# A minibinder against Regulator of ribonuclease activity B

The target was Regulator of ribonuclease activity B from Gilliamella.

Target sequence: MKDQIILAQQDTNAIIEELLEDGSDPHALYIIEHHVSSQNFDKLEKVAVEAYKLGYEATDPDEDVDDAGNVVIAFDIVTESPLKAELINAQIAEIINLTAQFGVNYDGWGTYFEDGSDDDFDDNELMETLH

Starting binder: SVEEVIRRARRKYKGYPAEEALVLLARKLRRKRARFKAGRLGKKRVIEFAKAVIYLLEQAVKTANGKEKKIYKKHIKQAKGILRHVQAA

Co-folded model of the target and the binder:
Amino acid sequence: MKDQIILAQQDTNAIIEELLEDGSDPHALYIIEHHVSSQNFDKLEKVAVEAYKLGYEATDPDEDVDDAGNVVIAFDIVTESPLKAELINAQIAEIINLTAQFGVNYDGWGTYFEDGSDDDFDDNELMETLH
Amino acid sequence: SVEEVIRRARRKYKGYPAEEALVLLARKLRRKRARFKAGRLGKKRVIEFAKAVIYLLEQAVKTANGKEKKIYKKHIKQAKGILRHVQAA
């Protein structure tokens, strides 16, 4: 578990740099996707429940295939976060603690590209209406 | 192959709105890229999937309205970035 966390966290700075090089806005809020999978849906569901208690949300499950050709169920544990390594690394450690507890795979993290071009008014409007 | 990935994607999302299907495929590509970085998915499989997703998005752009076109082009930019970084690894 500790070794798994360290290994997963090693690439965070490089991934952020790749996103920035590709034009991502360094000041935006991102939906950070922590990818999880298992052949056992009940274990995935337990991870999702515990993640909700910590303030995360989960996407709908989808079928995928691992390298051995086995069908797995996968979804993302998501949170909104600045693109900051220390914050993402804290999330990685938190989610790996859950996945290891229930025997679920942690497959890494990613985010959708944000360059400030399509939903700016929705973000501003939401903040104003929430008071 | 790329062609086989395209055919499987079309079968899986038959009947879905095009935007929804393409967003789900783009999310699946991000998951595959992450599994590649973790050593759990082969480079060839990620490259084939990325190429398929880019192709499907580029086809969708041809008939998209202005709002949809903007969304699809943004996904294309990210998918091409993924492809480039995986090929260079």

All structures and effects on binding described here were computed, and none was tested experimentally.

## Helix 4 and the periphery

The first mutant, K12→E + V61→A + H75→F, ranked level with the starting binder, which remained the incumbent. On helix 4, phenylalanine lay against target Y112 just as histidine had. Reversing the charge at position 12 on helix 1 broke a salt bridge to target D62, while position 61 stayed outside the interface.

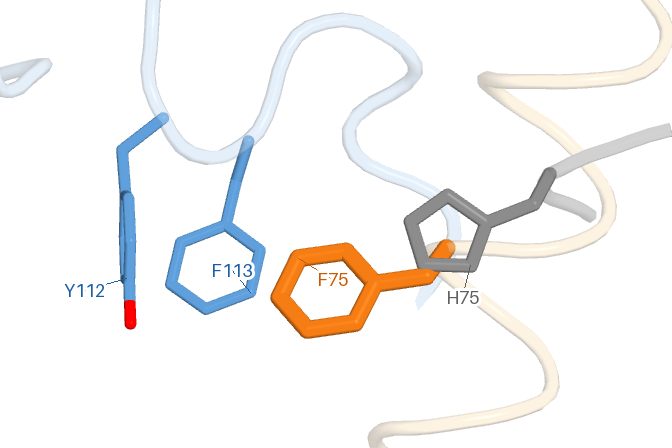
H75→F beside target Y112 and F113, with the old side chain gray, the new one orange and target residues blue. Here and below, any dashes link polar atoms that lie close in one sampled model; the text goes by what most predictions agree on, which may be fewer bonds.

H85→R was favored by the calculation and became the incumbent. The helix 4 histidine had rested on target E18 and hydrogen-bonded to target D22. Arginine kept that packing and formed salt bridges with target E18, E21 and D22, its length and positive charge apparently suiting this acidic helix.

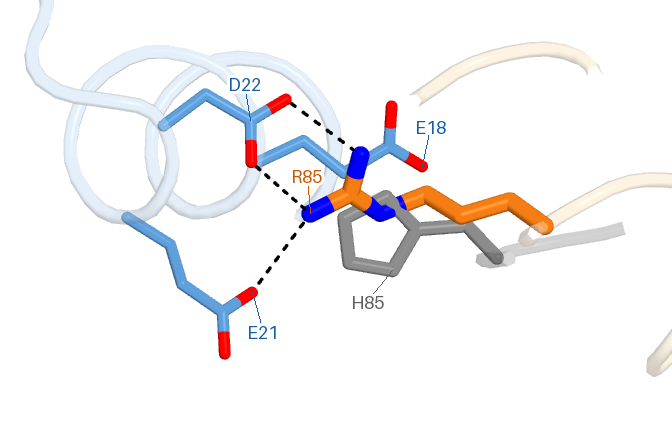
H85→R with target E18, E21 and D22.

K14→E + Q59→E made no appreciable difference and was not kept. Neither the loop position nor the helix 3 position had a lasting contact with the target, before or after.

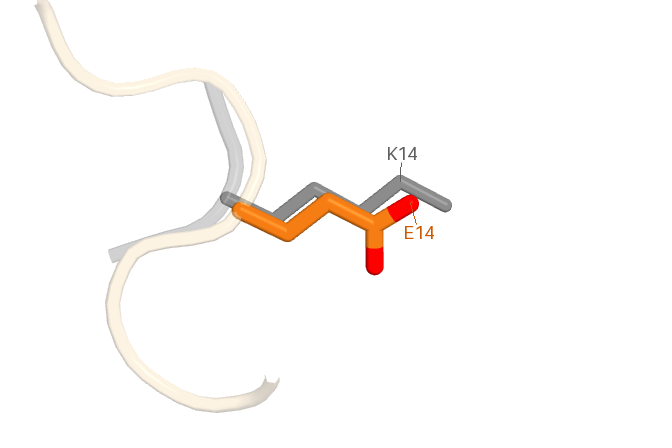
K14→E, with no target residue near enough to draw.

With V23→F + G81→S the modelled interface improved, and both swaps were carried forward. Serine gave helix 4 a hydrogen bond to target D22 where glycine had offered nothing. Position 23 on helix 2 never engaged the target, but nearby binder R27 moved its salt bridge from target E33 to D76, so either swap could have contributed.

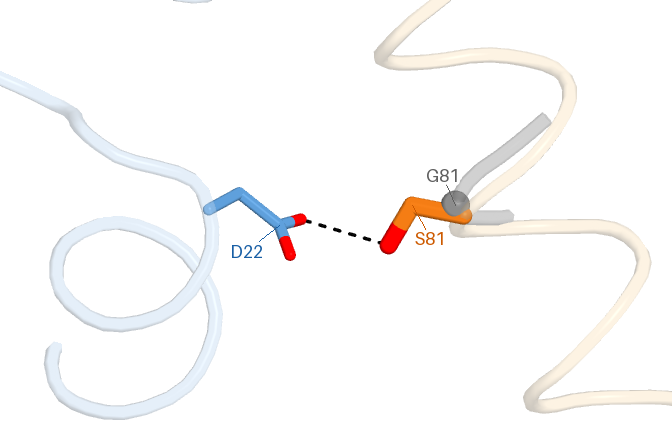
G81→S with target D22.

## Helix 2, its adjoining loop and helix 4

L41→N + G42→N left the ranking about where it was, and the incumbent stood. Loop position 41 only grazed target V65 and D67 with either side chain. The backbone hydrogen bond from position 42 to target D67 disappeared, while binder R35 gained a hydrogen bond to target S37.

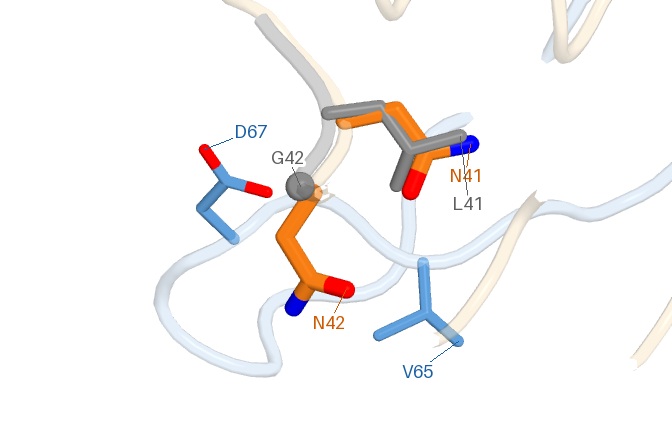
L41→N + G42→N near target V65 and D67.

R11→E + K32→F + L57→A ranked higher and took over as incumbent. On helix 2, K32 had been salt-bridged to target D64; phenylalanine leaned against that residue instead, and binder K28 picked up the bridge. This may have added packing without sacrificing the charge pair, although the swaps at 11 and 57, both outside the interface, could also have mattered.

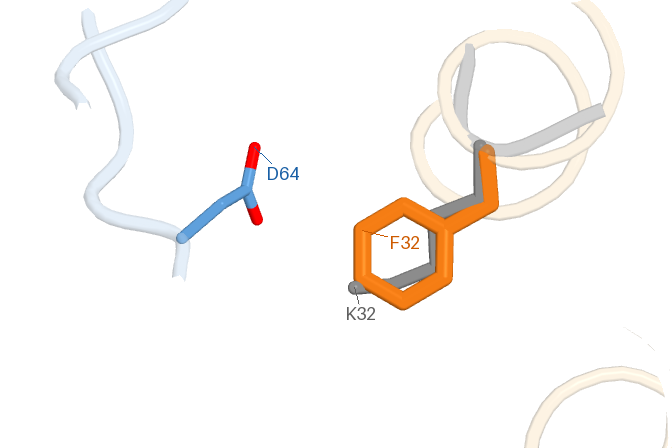
K32→F with target D64.

The calculation was indifferent to K28→D + R35→L + K37→R, all on helix 2, and the mutant was dropped. Aspartate gave up bridges to target D62 and D64 and set a like charge near D62, while leucine touched target D107 but could not pair with it. Possibly in compensation, binder R37 bridged to target E18 and lay along target D11 and I15.

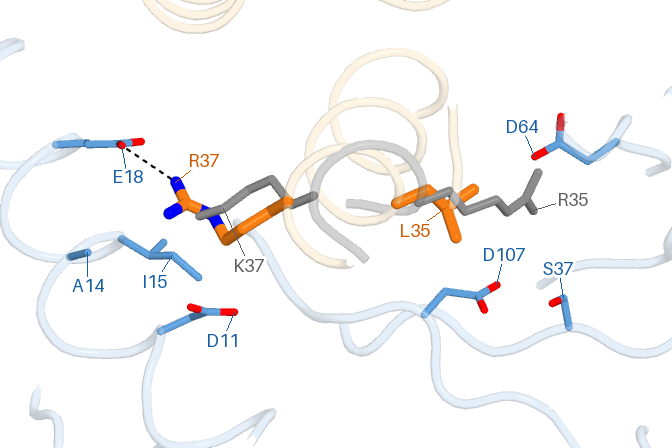
R35→L + K37→R among target residues including D11, I15, E18, D64 and D107.

R31→Y + K70→N + K77→M was strongly disfavored. Tyrosine on helix 2 still sat against target H35 but lost arginine's salt bridge to target D76. On helix 4, methionine gave up a hydrogen bond to the backbone of target D22, and asparagine found new ones to target S117 and D118. Every swap removed a positive charge facing an acidic protein, a plausible shared cost.

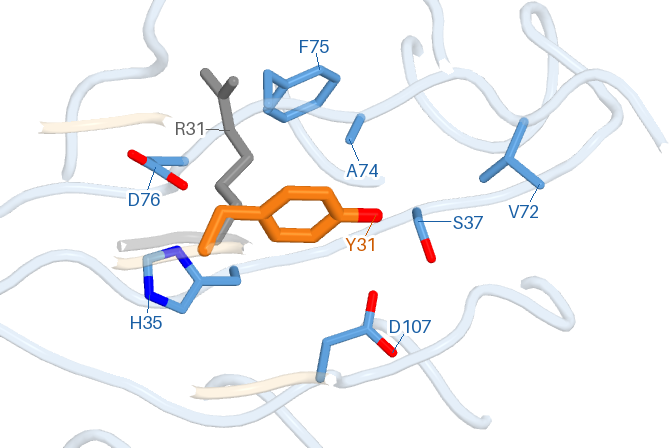
R31→Y among target residues including H35, A74, D76 and D107.

The modelled interface deteriorated sharply with R27→H + R30→A. These helix 2 arginines had paired with acids on the target's strands, R27 with D76 and R30 with E33. Histidine hydrogen-bonded to target E33 and met target Y112, but both bridges were gone, and alanine was too short to retain R30's packing against target T111 and Y112.

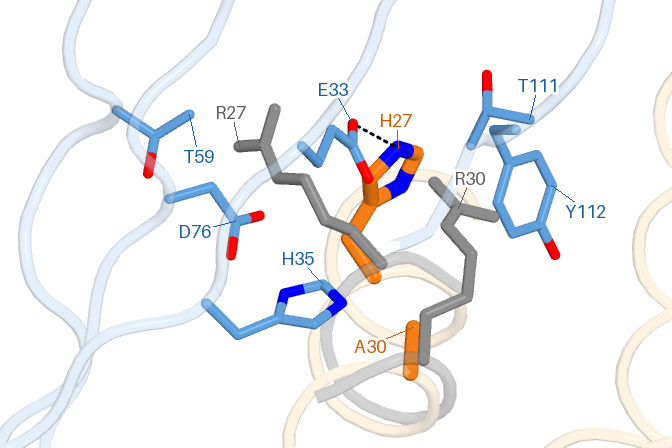
R27→H + R30→A with target E33, H35, T59, D76, T111 and Y112.

R27→N + R33→K + R84→N + R85→N ranked lower than the incumbent. Lysine preserved position 33's bridge to target E18, whereas N27 offered only hydrogen bonds to target E33 and D76. On helix 4, N84 lost a faint contact and N85 lost the bridges to target E21 and D22. Short, neutral amides seemed poor substitutes for arginine, though no single swap was isolated.

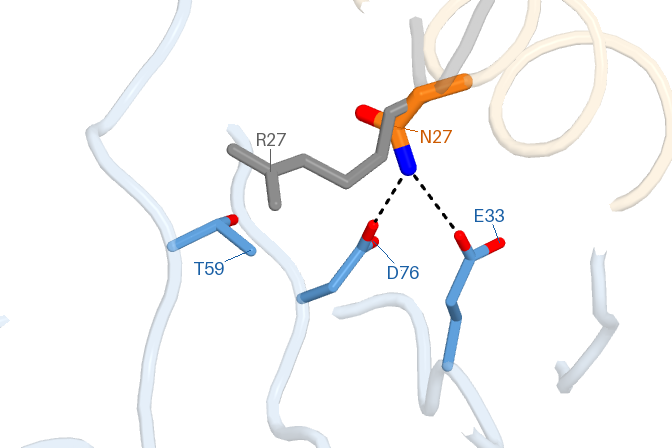
R27→N with target E33, T59 and D76.

## The interface rim and helix 3

E19→A alone had no real effect on the ranking and was set aside. Neither side chain at this helix 2 position made steady contact with the target.

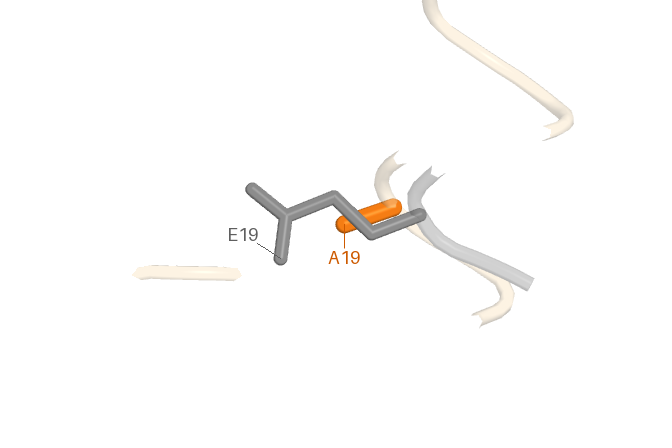
E19→A, with no target residue within drawing distance.

H75→I ranked alongside the incumbent and did not replace it. By this stage the helix 4 histidine no longer held its contact with target Y112, and isoleucine did not restore it.

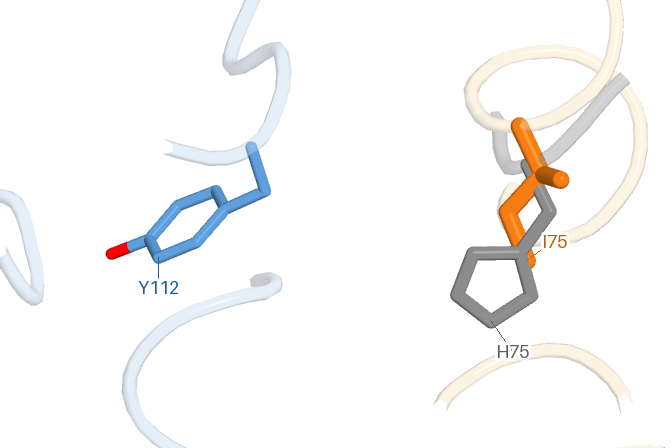
H75→I near target Y112.

The calculation disfavored K12→N + R45→L. Asparagine abandoned the bridge to target D62, and leucine on helix 3 lost both a bridge to target D67 and a hydrogen bond to the backbone of target V65. Since the first mutant had tolerated losing K12, R45 was the likelier cause, although the backgrounds differed.

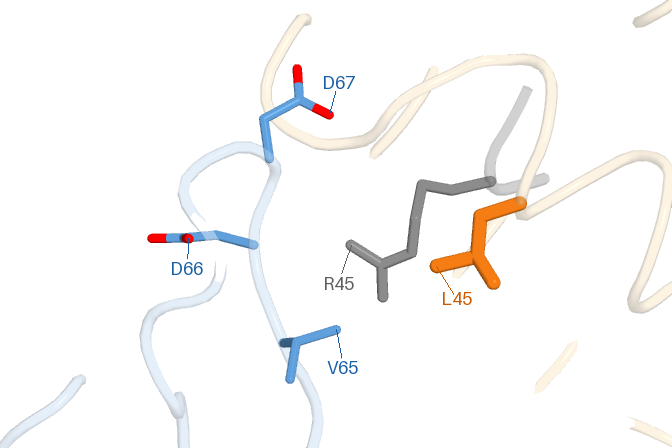
R45→L with target V65, D66 and D67.

E19→A + G42→R + K44→E + G66→P ranked higher, and all four swaps entered the incumbent. Arginine in the loop kept glycine's backbone hydrogen bond to target D67 and added packing and a salt bridge to the same residue. The other positions lay off the interface, and E19→A had been neutral alone. R42 was thus the most direct explanation, but effects of E44 or P66 on the binder's fold could not be excluded.

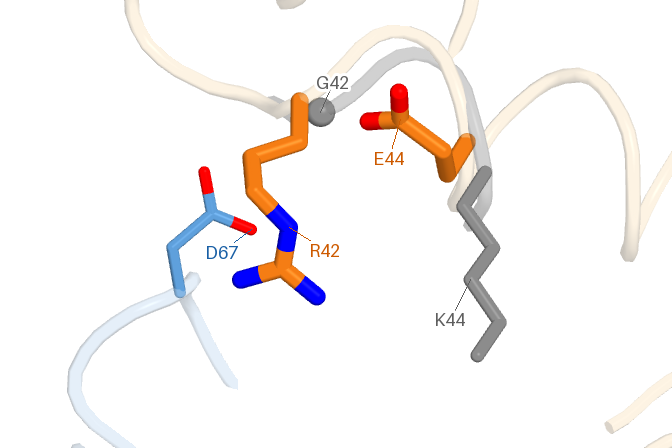
G42→R + K44→E with target D67.

## Across the target's strands and neighboring acids

F32→V + R40→M + R45→K ranked far lower. Valine no longer reached target D64. In the loop, methionine lost arginine's bridge to target D107, its hydrogen bond to the backbone of target Y106 and its contact with target N105. Lysine at 45 kept the charge yet held neither target V65 nor D67, suggesting that arginine's reach and hydrogen-bonding geometry mattered there.

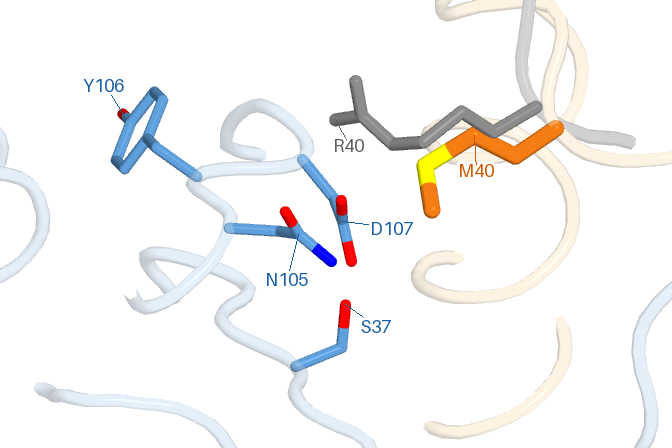
R40→M with target S37, N105, Y106 and D107.

With K28→R + R30→Y + Q78→K the modelled interface deteriorated badly, and the binder shifted on the target. Tyrosine lay against target Y112 but could not replace the bridge to target E33. Position 28 moved its bridge from target D62 to D64, and position 78 on helix 4 moved its hydrogen bond from the backbone of target T111 to that of Y112. Some of these changes may have followed from the shift itself.

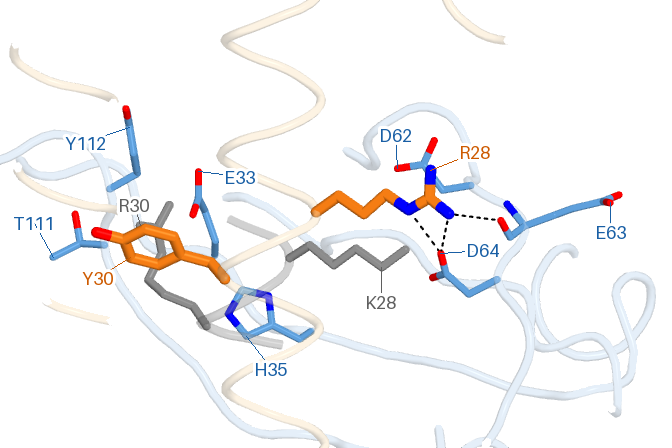
R30→Y + K28→R among target residues including E33, D62, D64 and Y112.

F32→I + R42→G + R85→L was heavily disfavored and also displaced the binder. Isoleucine only brushed target D64, and glycine retained just the backbone bond to target D67. Leucine at 85 forfeited the bridges to target E18, E21 and D22, probably a substantial loss given the earlier gain from arginine alone.

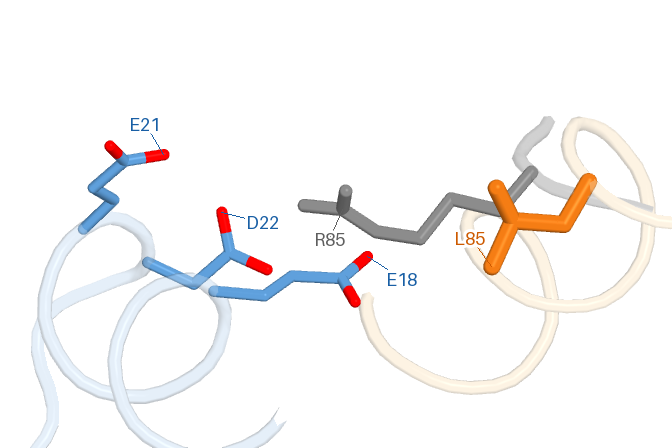
R85→L with target E18, E21 and D22.

F32→H + R45→Q + Q59→E + Q87→E ranked below the incumbent. Histidine stayed against target D64 and added a hydrogen bond, and glutamine bonded to the backbone of target D66. Target D67, however, lost its bridges to both binder positions 45 and 42. The new glutamates made no steady contact, though their charge may have been unwelcome near so acidic a target.

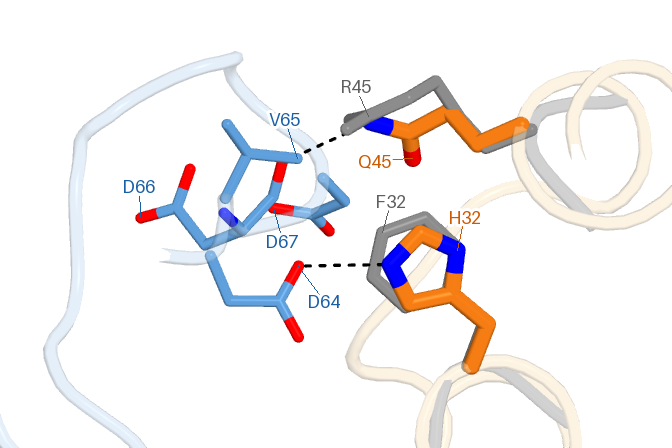
R45→Q + F32→H with target D64, V65, D66 and D67.

R30→M on its own ranked far below the incumbent. Methionine preserved the packing against target T111 and Y112 and even reached target G110, but the bridge to target E33 vanished and the binder moved. Hydrophobic contact apparently could not replace the charge pair, consistent with the mutants that had carried alanine or tyrosine here.

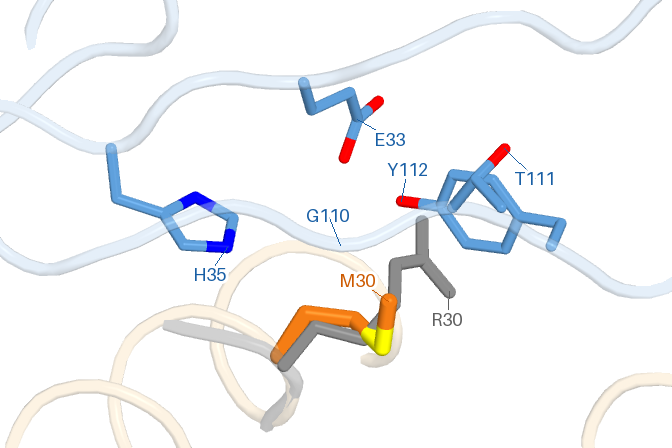
R30→M with target E33, H35, G110, T111 and Y112.

## The interface as a whole

The best design combined R11→E + E19→A + V23→F + K32→F + G42→R + K44→E + L57→A + G66→P + G81→S + H85→R. It ranked far above the start, and its interface was predicted with confidence.

Final binder: SVEEVIRRAREKYKGYPAAEALFLLARKLRRFRARFKAGRLRKERVIEFAKAVIYLAEQAVKTANPKEKKIYKKHIKQAKSILRRVQAA

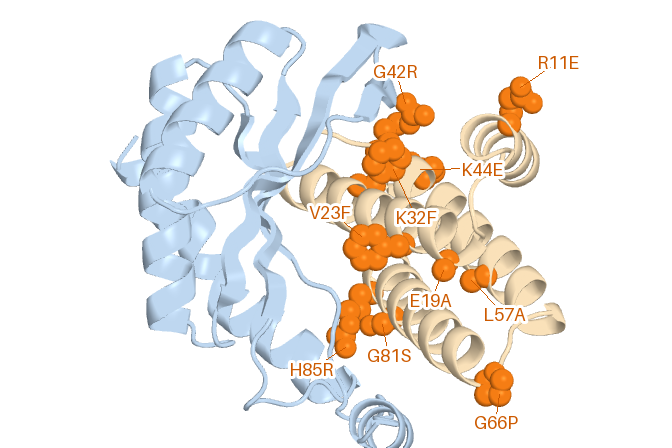
The final complex, with the target pale blue, the binder pale orange and side chains that differ from the start as orange spheres.

The predictions favored a binder that met this target's acids with well-placed arginines. Single swaps made the clearest case for binder R30, paired with target E33, and binder R85, facing target E18, E21 and D22. Combined swaps suggested similar roles for binder R27 and R31 at target D76, R40 at target D107, and R42 and R45 at target D67. An aromatic ring at binder position 32 against target D64, and a small hydrogen-bond donor at 81 near target D22, both belonged to favored mutants, though neither was tested alone.

Binder position 75 and several sites outside the interface tolerated change, and even the bridges from K12 and K28 were lost in mutants that held their rank. What the calculations argued against was replacing the central arginines with shorter, neutral or hydrophobic side chains, above all at position 30, even when the replacement kept the packing.